Designing a minibinder against a FeoA family protein

The site on this target, a FeoA family protein from Nostocales, poses a problem of mixed chemistry. Much of it is made of loops, where nonpolar side chains lie beside acidic and basic ones. A binder has to cover the greasy parts while leaving the charged groups with partners or access to water.

Target sequence: MFTPFSFTGCSLELLKPGEKGIIISCKTQDESIRKKLISMGITTGNSIILEQQFPSLIVKFNNISMTIDRQTARAIYVRVVDG

Starting binder, a helical design of 94 residues: SPPEDQALVALAKEQIAILVVLFAKIHRALATGKASEAEHEGWIQQWYAHYDRFEALVNQRESPEKQAEMYDILGAKDKALDPEEIERVLAANQ

Predicted structure:
């Protein structure tokens, strides 16, 4: 099933629990956030799953579940994919 | 509870209501593709601003238990926001 999708995507912060996204861009001018994304291995084309929205964001990336701060998650834009 | 804390709760609940409407707009746009790029990005930016305000209000509550109550309310409303509920929320806020 194809999900209609704008080319800007959606922030990772706004996914619902259980949704999977393909990383399409990182939108930040903050160098510390850029370095954090690089250290996590967050790159275009990789998939990421939102596991928990509140009280804190938990994502699954490279088969590892981790807490991610909201400012970092806001910088990650994804295309939501059918699961 | 103290009047100052009741005021914080009331303001935080106002933010929750706004956040739920914005979640509904964002997720309907993702599911249907029927929004302009500018509208969709605008709703995302509004959600960021209202979430930050919500968080600031909640962080003023005196205990972790009271703070967790507000996140639990928001989380329950978010969890309830299936496609049917999205349409009901948006119809009610026309």
């Amino acid at each position: 099933m194809f999900t209609p999708f704008s080319f800007t995507g959606c922030s990772l912060e706004l996914l619902k629990p259980g949704e999977k996204g393909i990383i399409i861009s990182c939108k930040t001018q903050d160098e510390s956030i850029r370095k954090k994304l690089i250290s996590m291995g967050i790159t275009t084309g990789n998939s990421i799953i939102l596991e928990q929205q509140f009280p804190s964001l938990i994502v699954k990336f490279n088969n590892i579940s981790m807490t991610i701060d909201r400012q970092t998650a806001r910088a990650i834009y994804v295309r939501v994919v059918d699961g | 509870s103290p009047p100052e804390d009741q005021a914080l709760v009331a303001l935080a609940k106002e933010q929750i209501a706004i956040l739920v409407v914005l979640f509904a707009k964002i997720h309907r746009a993702l599911a249907t593709g029927k929004a302009s790029e500018a509208e969709h990005e605008g709703w995302i930016q509004q959600w960021y601003a209202h979430y930050d305000r919500f968080e600031a209000l909640v962080n003023q509550r005196e205990s972790p238990e009271k703070q967790a109550e507000m996140y639990d309310i928001l989380g329950a409303k978010d969890k309830a926001l299936d496609p049917e509920e999205i349409e009901r929320v948006l119809a009610a806020n026309q």

All structures and outcomes here are computed, and none is measured in an experiment. Each trial mutates the incumbent, meaning the best design so far, and is compared with it. Mutations are always in the binder, and target residues are marked as such.

1. Problem: Lys79, in the binder's third helix, has no lasting contact with the target. What does Lys79Asn do? Solution: Predicted affinity is lower, so the starting design stays. Asn79 only grazes target Pro17, while neighbouring Asp78 loses its salt bridge and backbone hydrogen bond to target Lys16. Those losses may explain the cost.

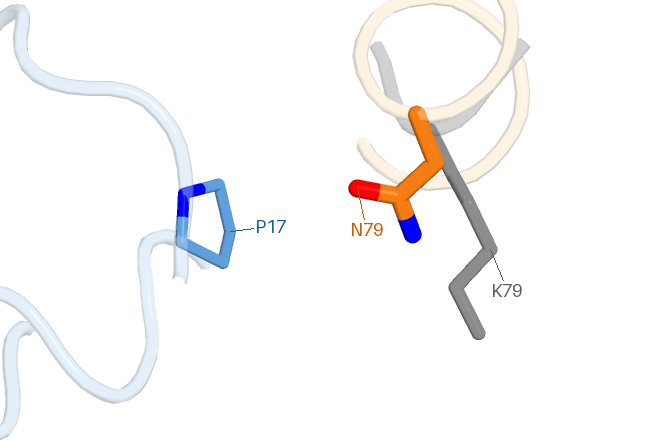
Lys79Asn is shown near target Pro17, with the old side chain gray, the new one orange and the target blue. Here and below, any dashes link polar atoms that lie close in one sampled model; the discussion ignores those that don't recur across predictions.

2. Problem: Phe23 rests against target Leu14 and Phe54. Tyr48 hydrogen-bonds to target Ser11 and packs against target Ser11, Glu13, Leu14 and Arg74. How does Phe23Asn with Tyr48Lys fare? Solution: The pair is expected to hurt badly, and no reliable bound structure emerges. Removing nonpolar cover from target Leu14 and putting a positive charge near target Arg74 are both plausible causes.

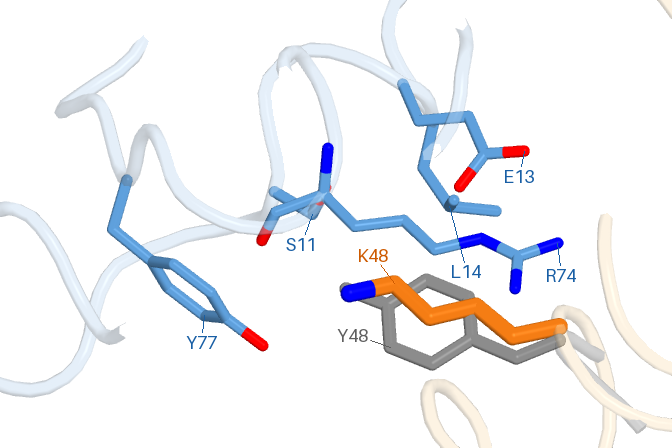
Tyr48Lys, laid onto the earlier design's pose, is shown with target Ser11, Glu13, Leu14, Arg74 and Tyr77.

3. Problem: Trp47, in the second helix, lies against target Glu13 and Leu14, and Lys79 has no regular partner. What follows from Trp47Tyr with Lys79Asn? Solution: Predicted affinity is higher, and both mutations enter the incumbent. Tyr47 keeps the contact with target Leu14, which Ile44 now also reaches, and Asn79 brushes target Lys16 and Pro17. Since Lys79Asn alone is unfavorable, the gain probably comes from Tyr47, whose smaller ring may fit better.

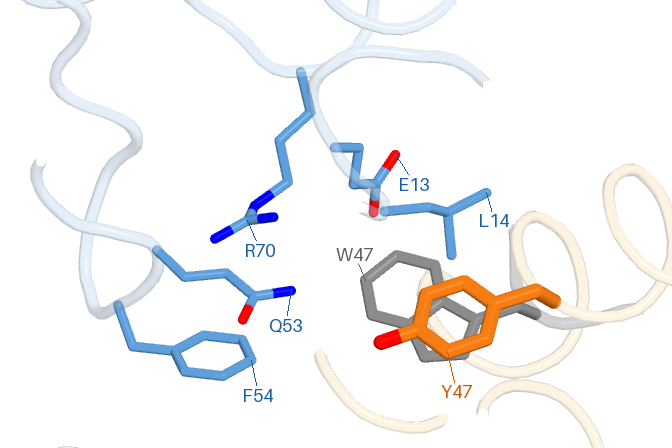
Trp47Tyr is shown with target Glu13, Leu14, Gln53, Phe54 and Arg70.

4. Problem: Tyr48 now hydrogen-bonds to target Ser11 and leans on target Glu13 and Arg74. What is the effect of Tyr48His? Solution: It is expected to help and is carried forward. His48 hydrogen-bonds to target Ser11 and Glu13 and adds a backbone hydrogen bond with target Arg74, against which it still packs. Gln45 also gains a hydrogen bond to target Tyr77. A smaller polar side chain seems to suit this charged patch.

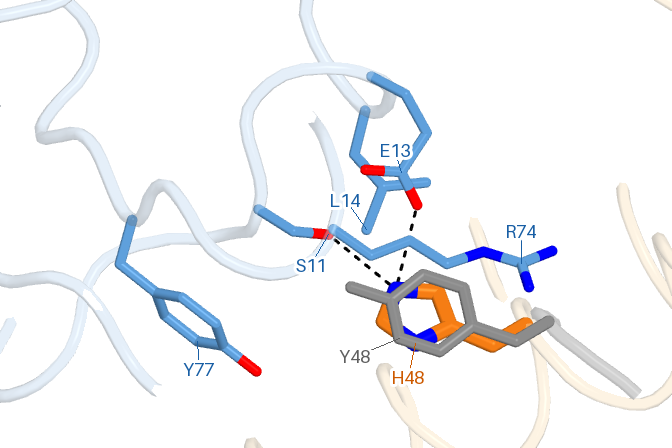
Tyr48His is shown with target Ser11, Glu13, Leu14, Arg74 and Tyr77.

5. Problem: Ile26 touches target Leu14, and Ile44 nestles against target Cys10, Leu14 and Tyr77. What happens with Ile26Trp and Ile44Leu? Solution: Predicted affinity is far lower, and the binder cannot be placed with confidence. Both residues remain nonpolar, so shape is the likely trouble, whether from tryptophan's bulk, leucine's different branching or both.

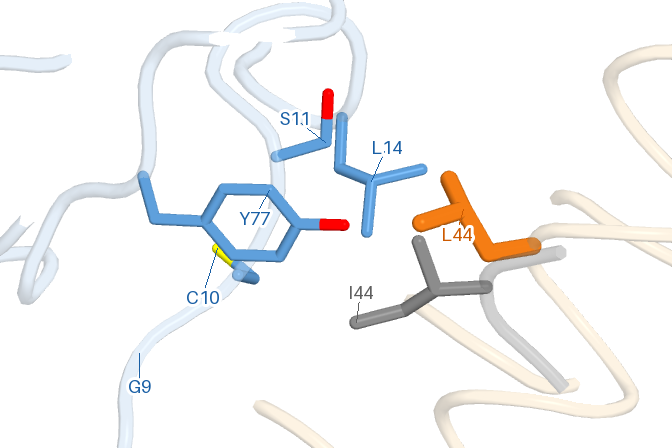
Ile44Leu is shown with target Gly9, Cys10, Ser11, Leu14 and Tyr77.

6. Problem: His40 hydrogen-bonds to the backbone of target Gly9, Gly75 grazes target Gln53, and Leu81 has a backbone hydrogen bond with target Lys16. How do His40Ser, Gly75Leu and Leu81Asp fare together? Solution: The set is expected to hurt. Ser40 touches target Phe7, Leu75 meets target Phe54, and Asp81 forms a salt bridge with target Lys16. These gains apparently fail to repay the loss of both original hydrogen bonds and of the one from His48 to target Glu13.

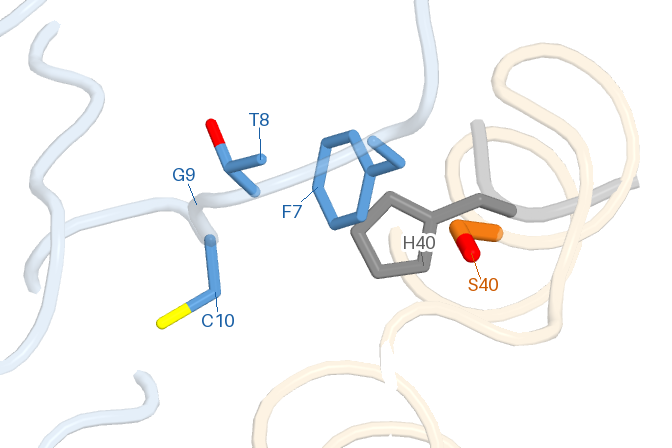
His40Ser is shown with target Phe7, Thr8, Gly9 and Cys10.

7. Problem: Glu37 rests on target Thr8, and Asp52 forms a salt bridge with target Arg74. What comes of Glu37Ser with Asp52Tyr? Solution: Predicted affinity is much lower, with no trustworthy model of the complex. Tyrosine cannot replace the charge pairing with target Arg74, a plausible cause, although Ser37 may share the blame.

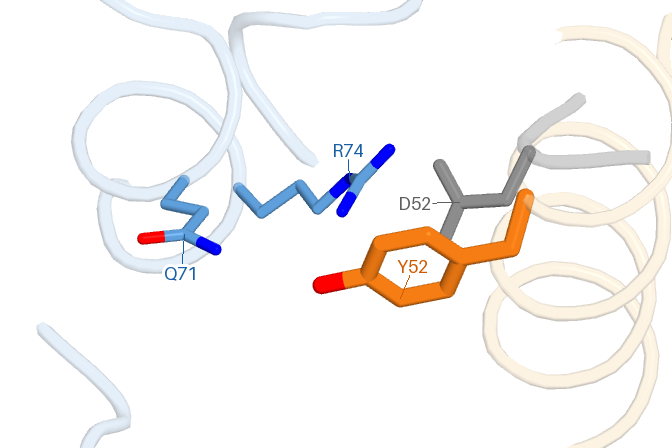
Asp52Tyr is shown with target Gln71 and Arg74.

8. Problem: Glu37 contacts target Thr8, Ile44 contacts target Cys10, Leu14 and Tyr77, and the Leu81 backbone bonds to target Lys16. What do Glu37Gln, Ile44Gln and Leu81Asn do? Solution: Together they are expected to hurt greatly. Gln37 only skims target Phe7, and Asn81 touches target Lys16 without the hydrogen bond. Gln44 bonds to the backbone of target Ser11 but leaves target Tyr77, as does Glu41, and Gln45 loses its bond to that ring. The loosened hold on this tyrosine may be the main cost.

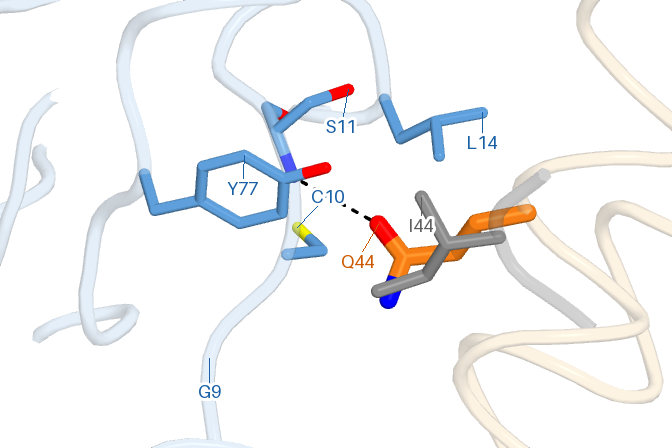
Ile44Gln is shown with target Gly9, Cys10, Ser11, Leu14 and Tyr77.

9. Problem: Glu41 pairs with target Lys27 and both bonds to and packs on target Tyr77. Ile44 sits against target Cys10, Leu14 and Tyr77, and Asp52 pairs with target Arg74. What about Glu41Arg, Ile44Val and Asp52Glu? Solution: Predicted affinity is far lower, and the binding position is uncertain. Reversing the charge opposite target Lys27 is an obvious suspect, but the shorter Val44 and longer Glu52 cannot be ruled out.

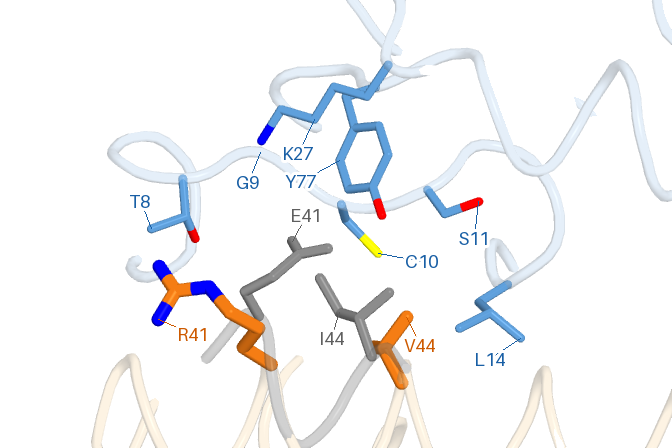
Ile44Val and Glu41Arg are shown with target Thr8, Gly9, Cys10, Ser11, Leu14, Lys27 and Tyr77.

10. Problem: Thr32 just reaches target Phe5. In the incumbent, Asn79 lies against target Pro17 and hydrogen-bonds to target Gln53. How does Thr32Arg with Asn79Phe compare? Solution: The pair is expected to hurt. Arg32 merely brushes target Pro4. Phe79 trades its former partners for target Phe54, while Tyr71 loses hold of that ring and His48 loses its bond to target Glu13. The new aromatic contact may simply displace an existing one.

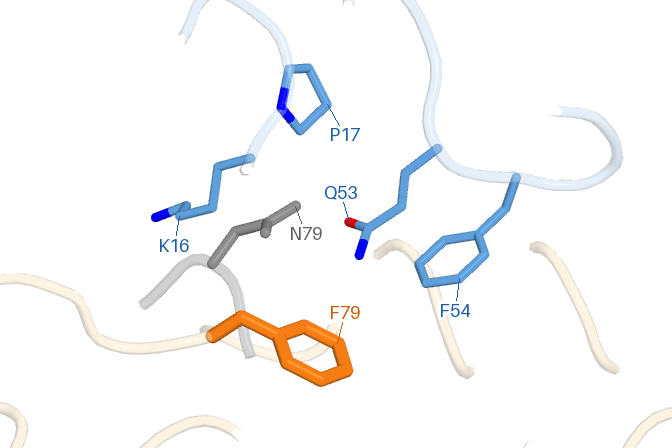
Asn79Phe is shown with target Lys16, Pro17, Gln53 and Phe54.

11. Problem: Phe23 covers target Leu14 and Lys16, Ile44 meets target Cys10, Leu14 and Tyr77, and Ala68 has no stable contact. What results from Phe23Tyr, Ile44Met and Ala68Gly? Solution: Predicted affinity is sharply lower. Tyr23 and Met44 keep the same partners, and Gly68 gains none. However, Glu41 loses its salt bridge to target Lys27 and its packing on target Tyr77, and Gln45 loses its bond to the latter. Methionine may disturb its neighbours, and glycine may weaken the third helix.

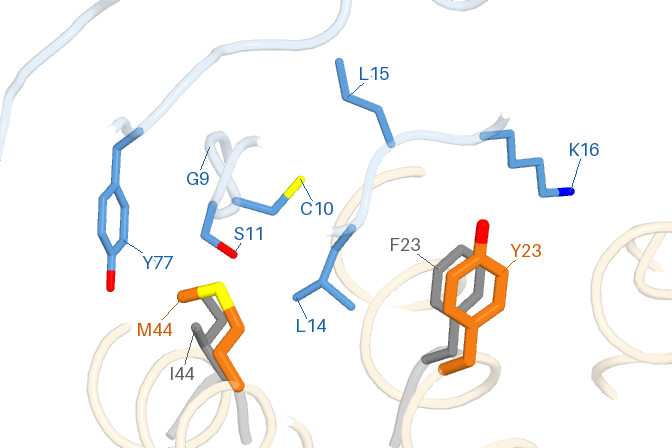
Ile44Met and Phe23Tyr are shown with target Gly9, Cys10, Ser11, Leu14, Leu15, Lys16 and Tyr77.

12. Problem: Ile73, in the third helix, makes no persistent contact with the target. What does Ile73Lys do? Solution: It is expected to hurt severely. Lys73 also stays clear of the target, and the only loss is the backbone hydrogen bond between Leu81 and target Lys16. The contacts hardly explain so large an effect, but isoleucine may support the binder's own fold.

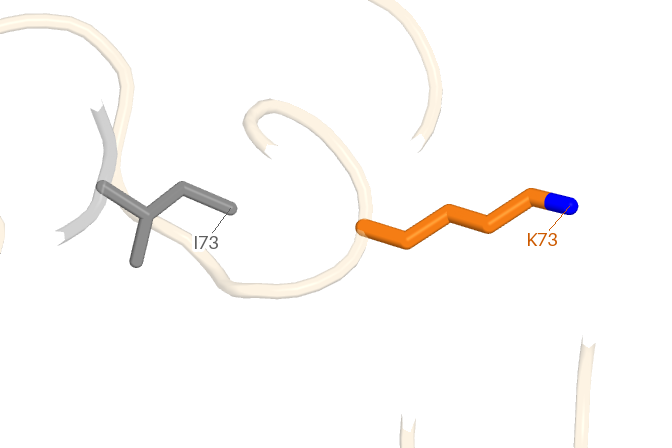
Ile73Lys is shown with the old binder laid onto the new pose and no target residue near enough to draw.

13. Problem: Glu37 lies on target Thr8, and Leu81, in a loop, has its backbone bond to target Lys16. What is the effect of Glu37Leu with Leu81Gly? Solution: Predicted affinity is lower. Leu37 keeps the contact with target Thr8, but Gly81 scarcely reaches target Lys16. Glycine's flexibility may be what costs the loop its hydrogen bond.

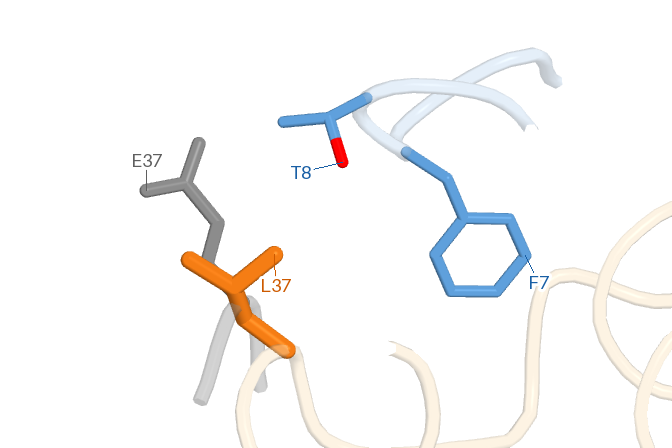
Glu37Leu is shown with target Phe7 and Thr8.

14. Problem: Ala68 has no regular partner on the target. How does Ala68Val fare? Solution: Predicted affinity is essentially unchanged, and the incumbent stays. Val68 makes no lasting contact either, and Ile26 slips off target Leu14 with no evident net cost. Position 68 seems to have room for a little more bulk.

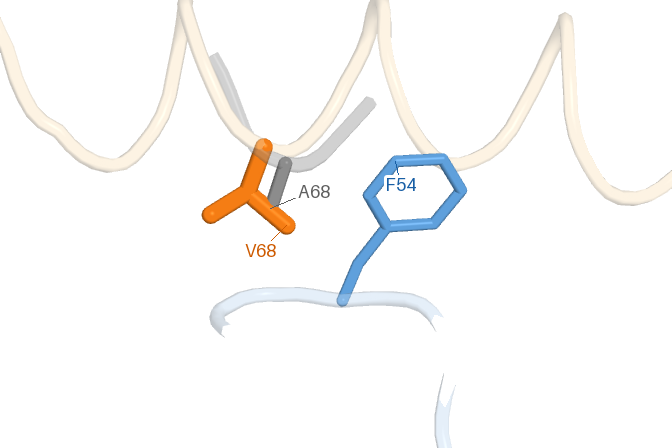
Ala68Val is shown with target Phe54.

15. Problem: Tyr47 packs against target Leu14. What happens with Tyr47Trp, which restores the starting residue? Solution: The reversal is expected to hurt a great deal. Trp47 touches target Glu13 as well as Leu14, so a lack of contacts is not the explanation. The larger ring probably fits less well, in agreement with trial 3.

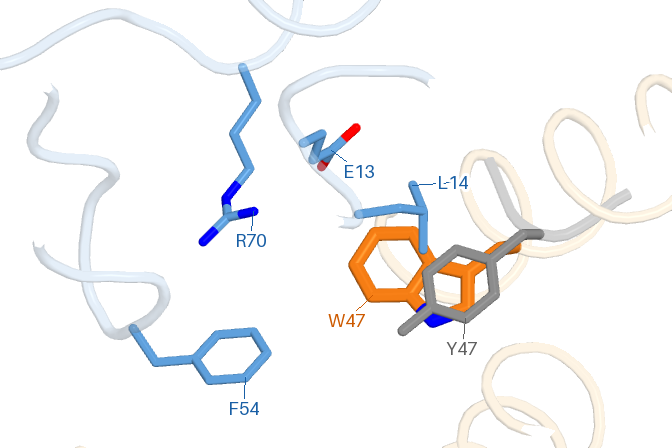
Tyr47Trp is shown with target Glu13, Leu14, Phe54 and Arg70.

16. Problem: With Tyr47 still resting on target Leu14, what does Tyr47Ser do? Solution: Predicted affinity is far lower. Ser47 hardly reaches target Leu14, Ile26 and His27 lose their contacts with it, and Phe23 leaves target Lys16. Taken with trial 15, this suggests that the position needs a side chain of about tyrosine's size.

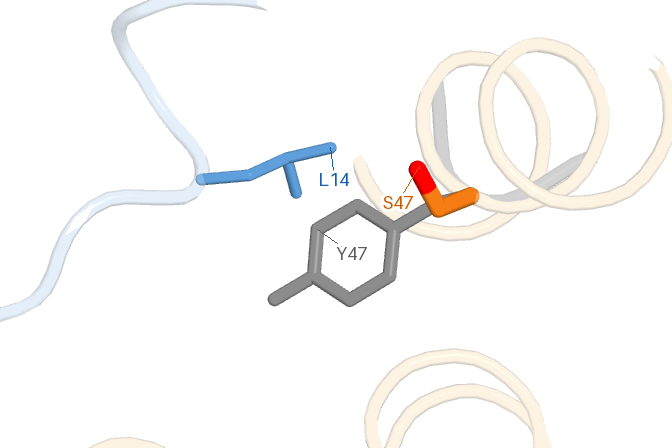
Tyr47Ser is shown with target Leu14.

17. Problem: Glu37 touches target Thr8, and Ile44 touches target Cys10, Leu14 and Tyr77. How does Glu37Asp with Ile44Met compare? Solution: The pair is expected to hurt substantially. Asp37 hydrogen-bonds to target Thr8 and contacts target Phe7, and Met44 keeps isoleucine's partners. Yet Glu41 and Gln45 lose the same contacts with target Lys27 and Tyr77 as in trial 11. That recurrence points to methionine, though it is never tested alone.

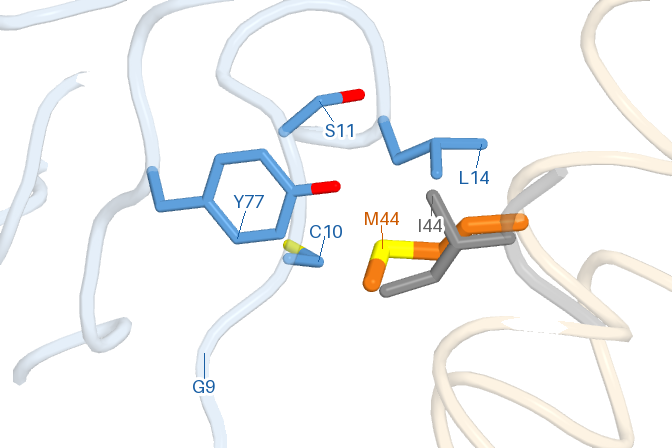
Ile44Met is shown with target Gly9, Cys10, Ser11, Leu14 and Tyr77.

18. Problem: Asp72 has no steady partner, while Asn79 contacts target Pro17 and bonds to target Gln53. What follows from Asp72Met with Asn79Ser? Solution: Predicted affinity is about the same, so neither is kept. Met72 remains off the interface, Ser79 only skims target Lys16 and Pro17, and Ile26 leaves target Leu14. The bond to target Gln53 appears dispensable.

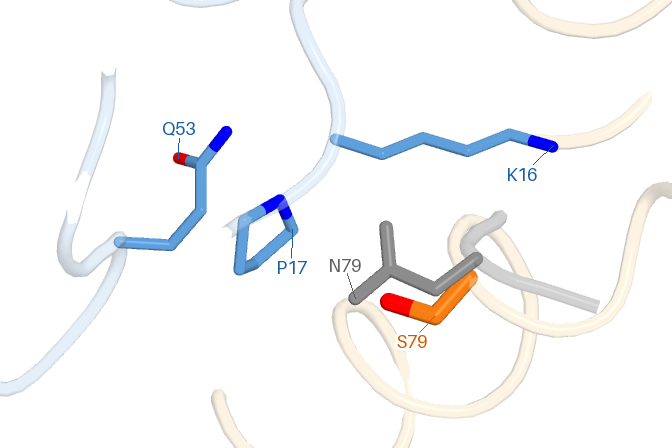
Asn79Ser is shown with target Lys16, Pro17 and Gln53.

19. Problem: His27 hydrogen-bonds to the backbone of target Leu14, His48 bonds to target Ser11, Glu13 and Arg74, and Asp78 now only grazes target Lys16. What do His27Arg, His48Glu and Asp78Leu do? Solution: The set is expected to help and becomes the incumbent. Arg27 keeps the backbone bond and adds a salt bridge to target Glu19, while Leu78 packs against target Phe54. Glu48 retains its packing and backbone bond with target Arg74, but gives up its other hydrogen bonds and sits near the like charge of target Glu13. The gains at 27 and 78 may outweigh a cost at 48, though no mutation can be credited separately.

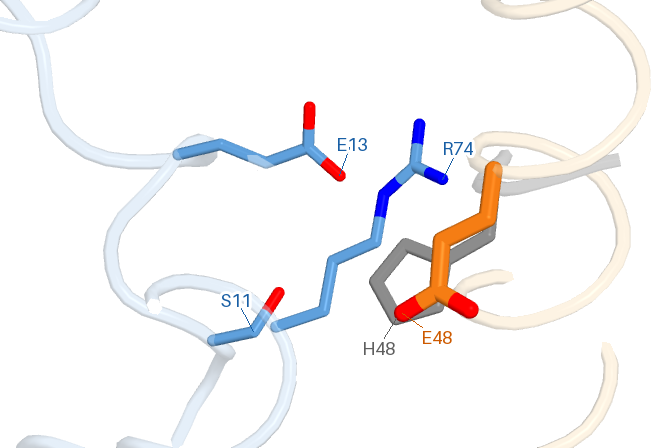
His48Glu is shown with target Ser11, Glu13 and Arg74.

The best design overall is that of trial 19, which differs from the start by His27Arg, Trp47Tyr, Tyr48Glu, Asp78Leu and Lys79Asn. Its interface is modelled with confidence, and its predicted affinity is far higher than the starting binder's.

Final binder: SPPEDQALVALAKEQIAILVVLFAKIRRALATGKASEAEHEGWIQQYEAHYDRFEALVNQRESPEKQAEMYDILGAKLNALDPEEIERVLAANQ

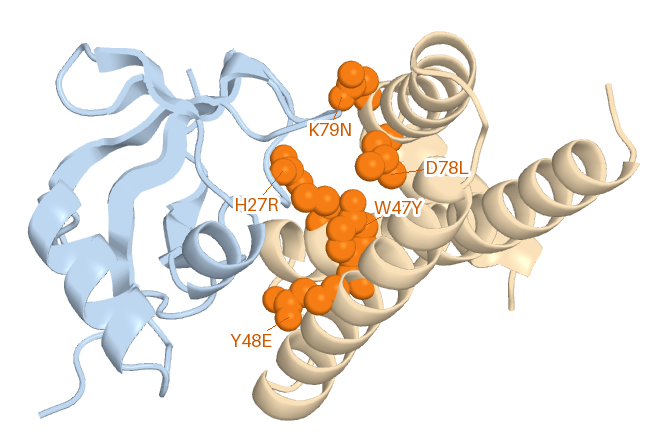
The final complex is shown with the target pale blue, the binder pale orange and the side chains that differ from the start as orange spheres.

The predictions favor close nonpolar cover of two target residues. Target Leu14 is surrounded by the binder's Phe23, Ile26, Ile44 and Tyr47, and target Phe54 by its Tyr51, Tyr71, Leu74 and Leu78. Size matters at position 47, where tyrosine outperforms both tryptophan and serine. Isoleucine is the safest choice at 44, since every replacement fares far worse, although always alongside other mutations.

Around these patches, the predictions favor complementary charges: Arg27 facing target Glu19, Glu41 facing target Lys27 and Tyr77, and Asp52 facing target Arg74. They also favor a polar residue smaller than tyrosine at 48, and keeping the hydrogen bonds from His40 to the target Gly9 backbone and from the Leu81 backbone to target Lys16. They argue against lysine at 73, even though it lies off the interface, and against mutation sets that remove the acids at 41 or 52 or buy new contacts at the expense of established ones.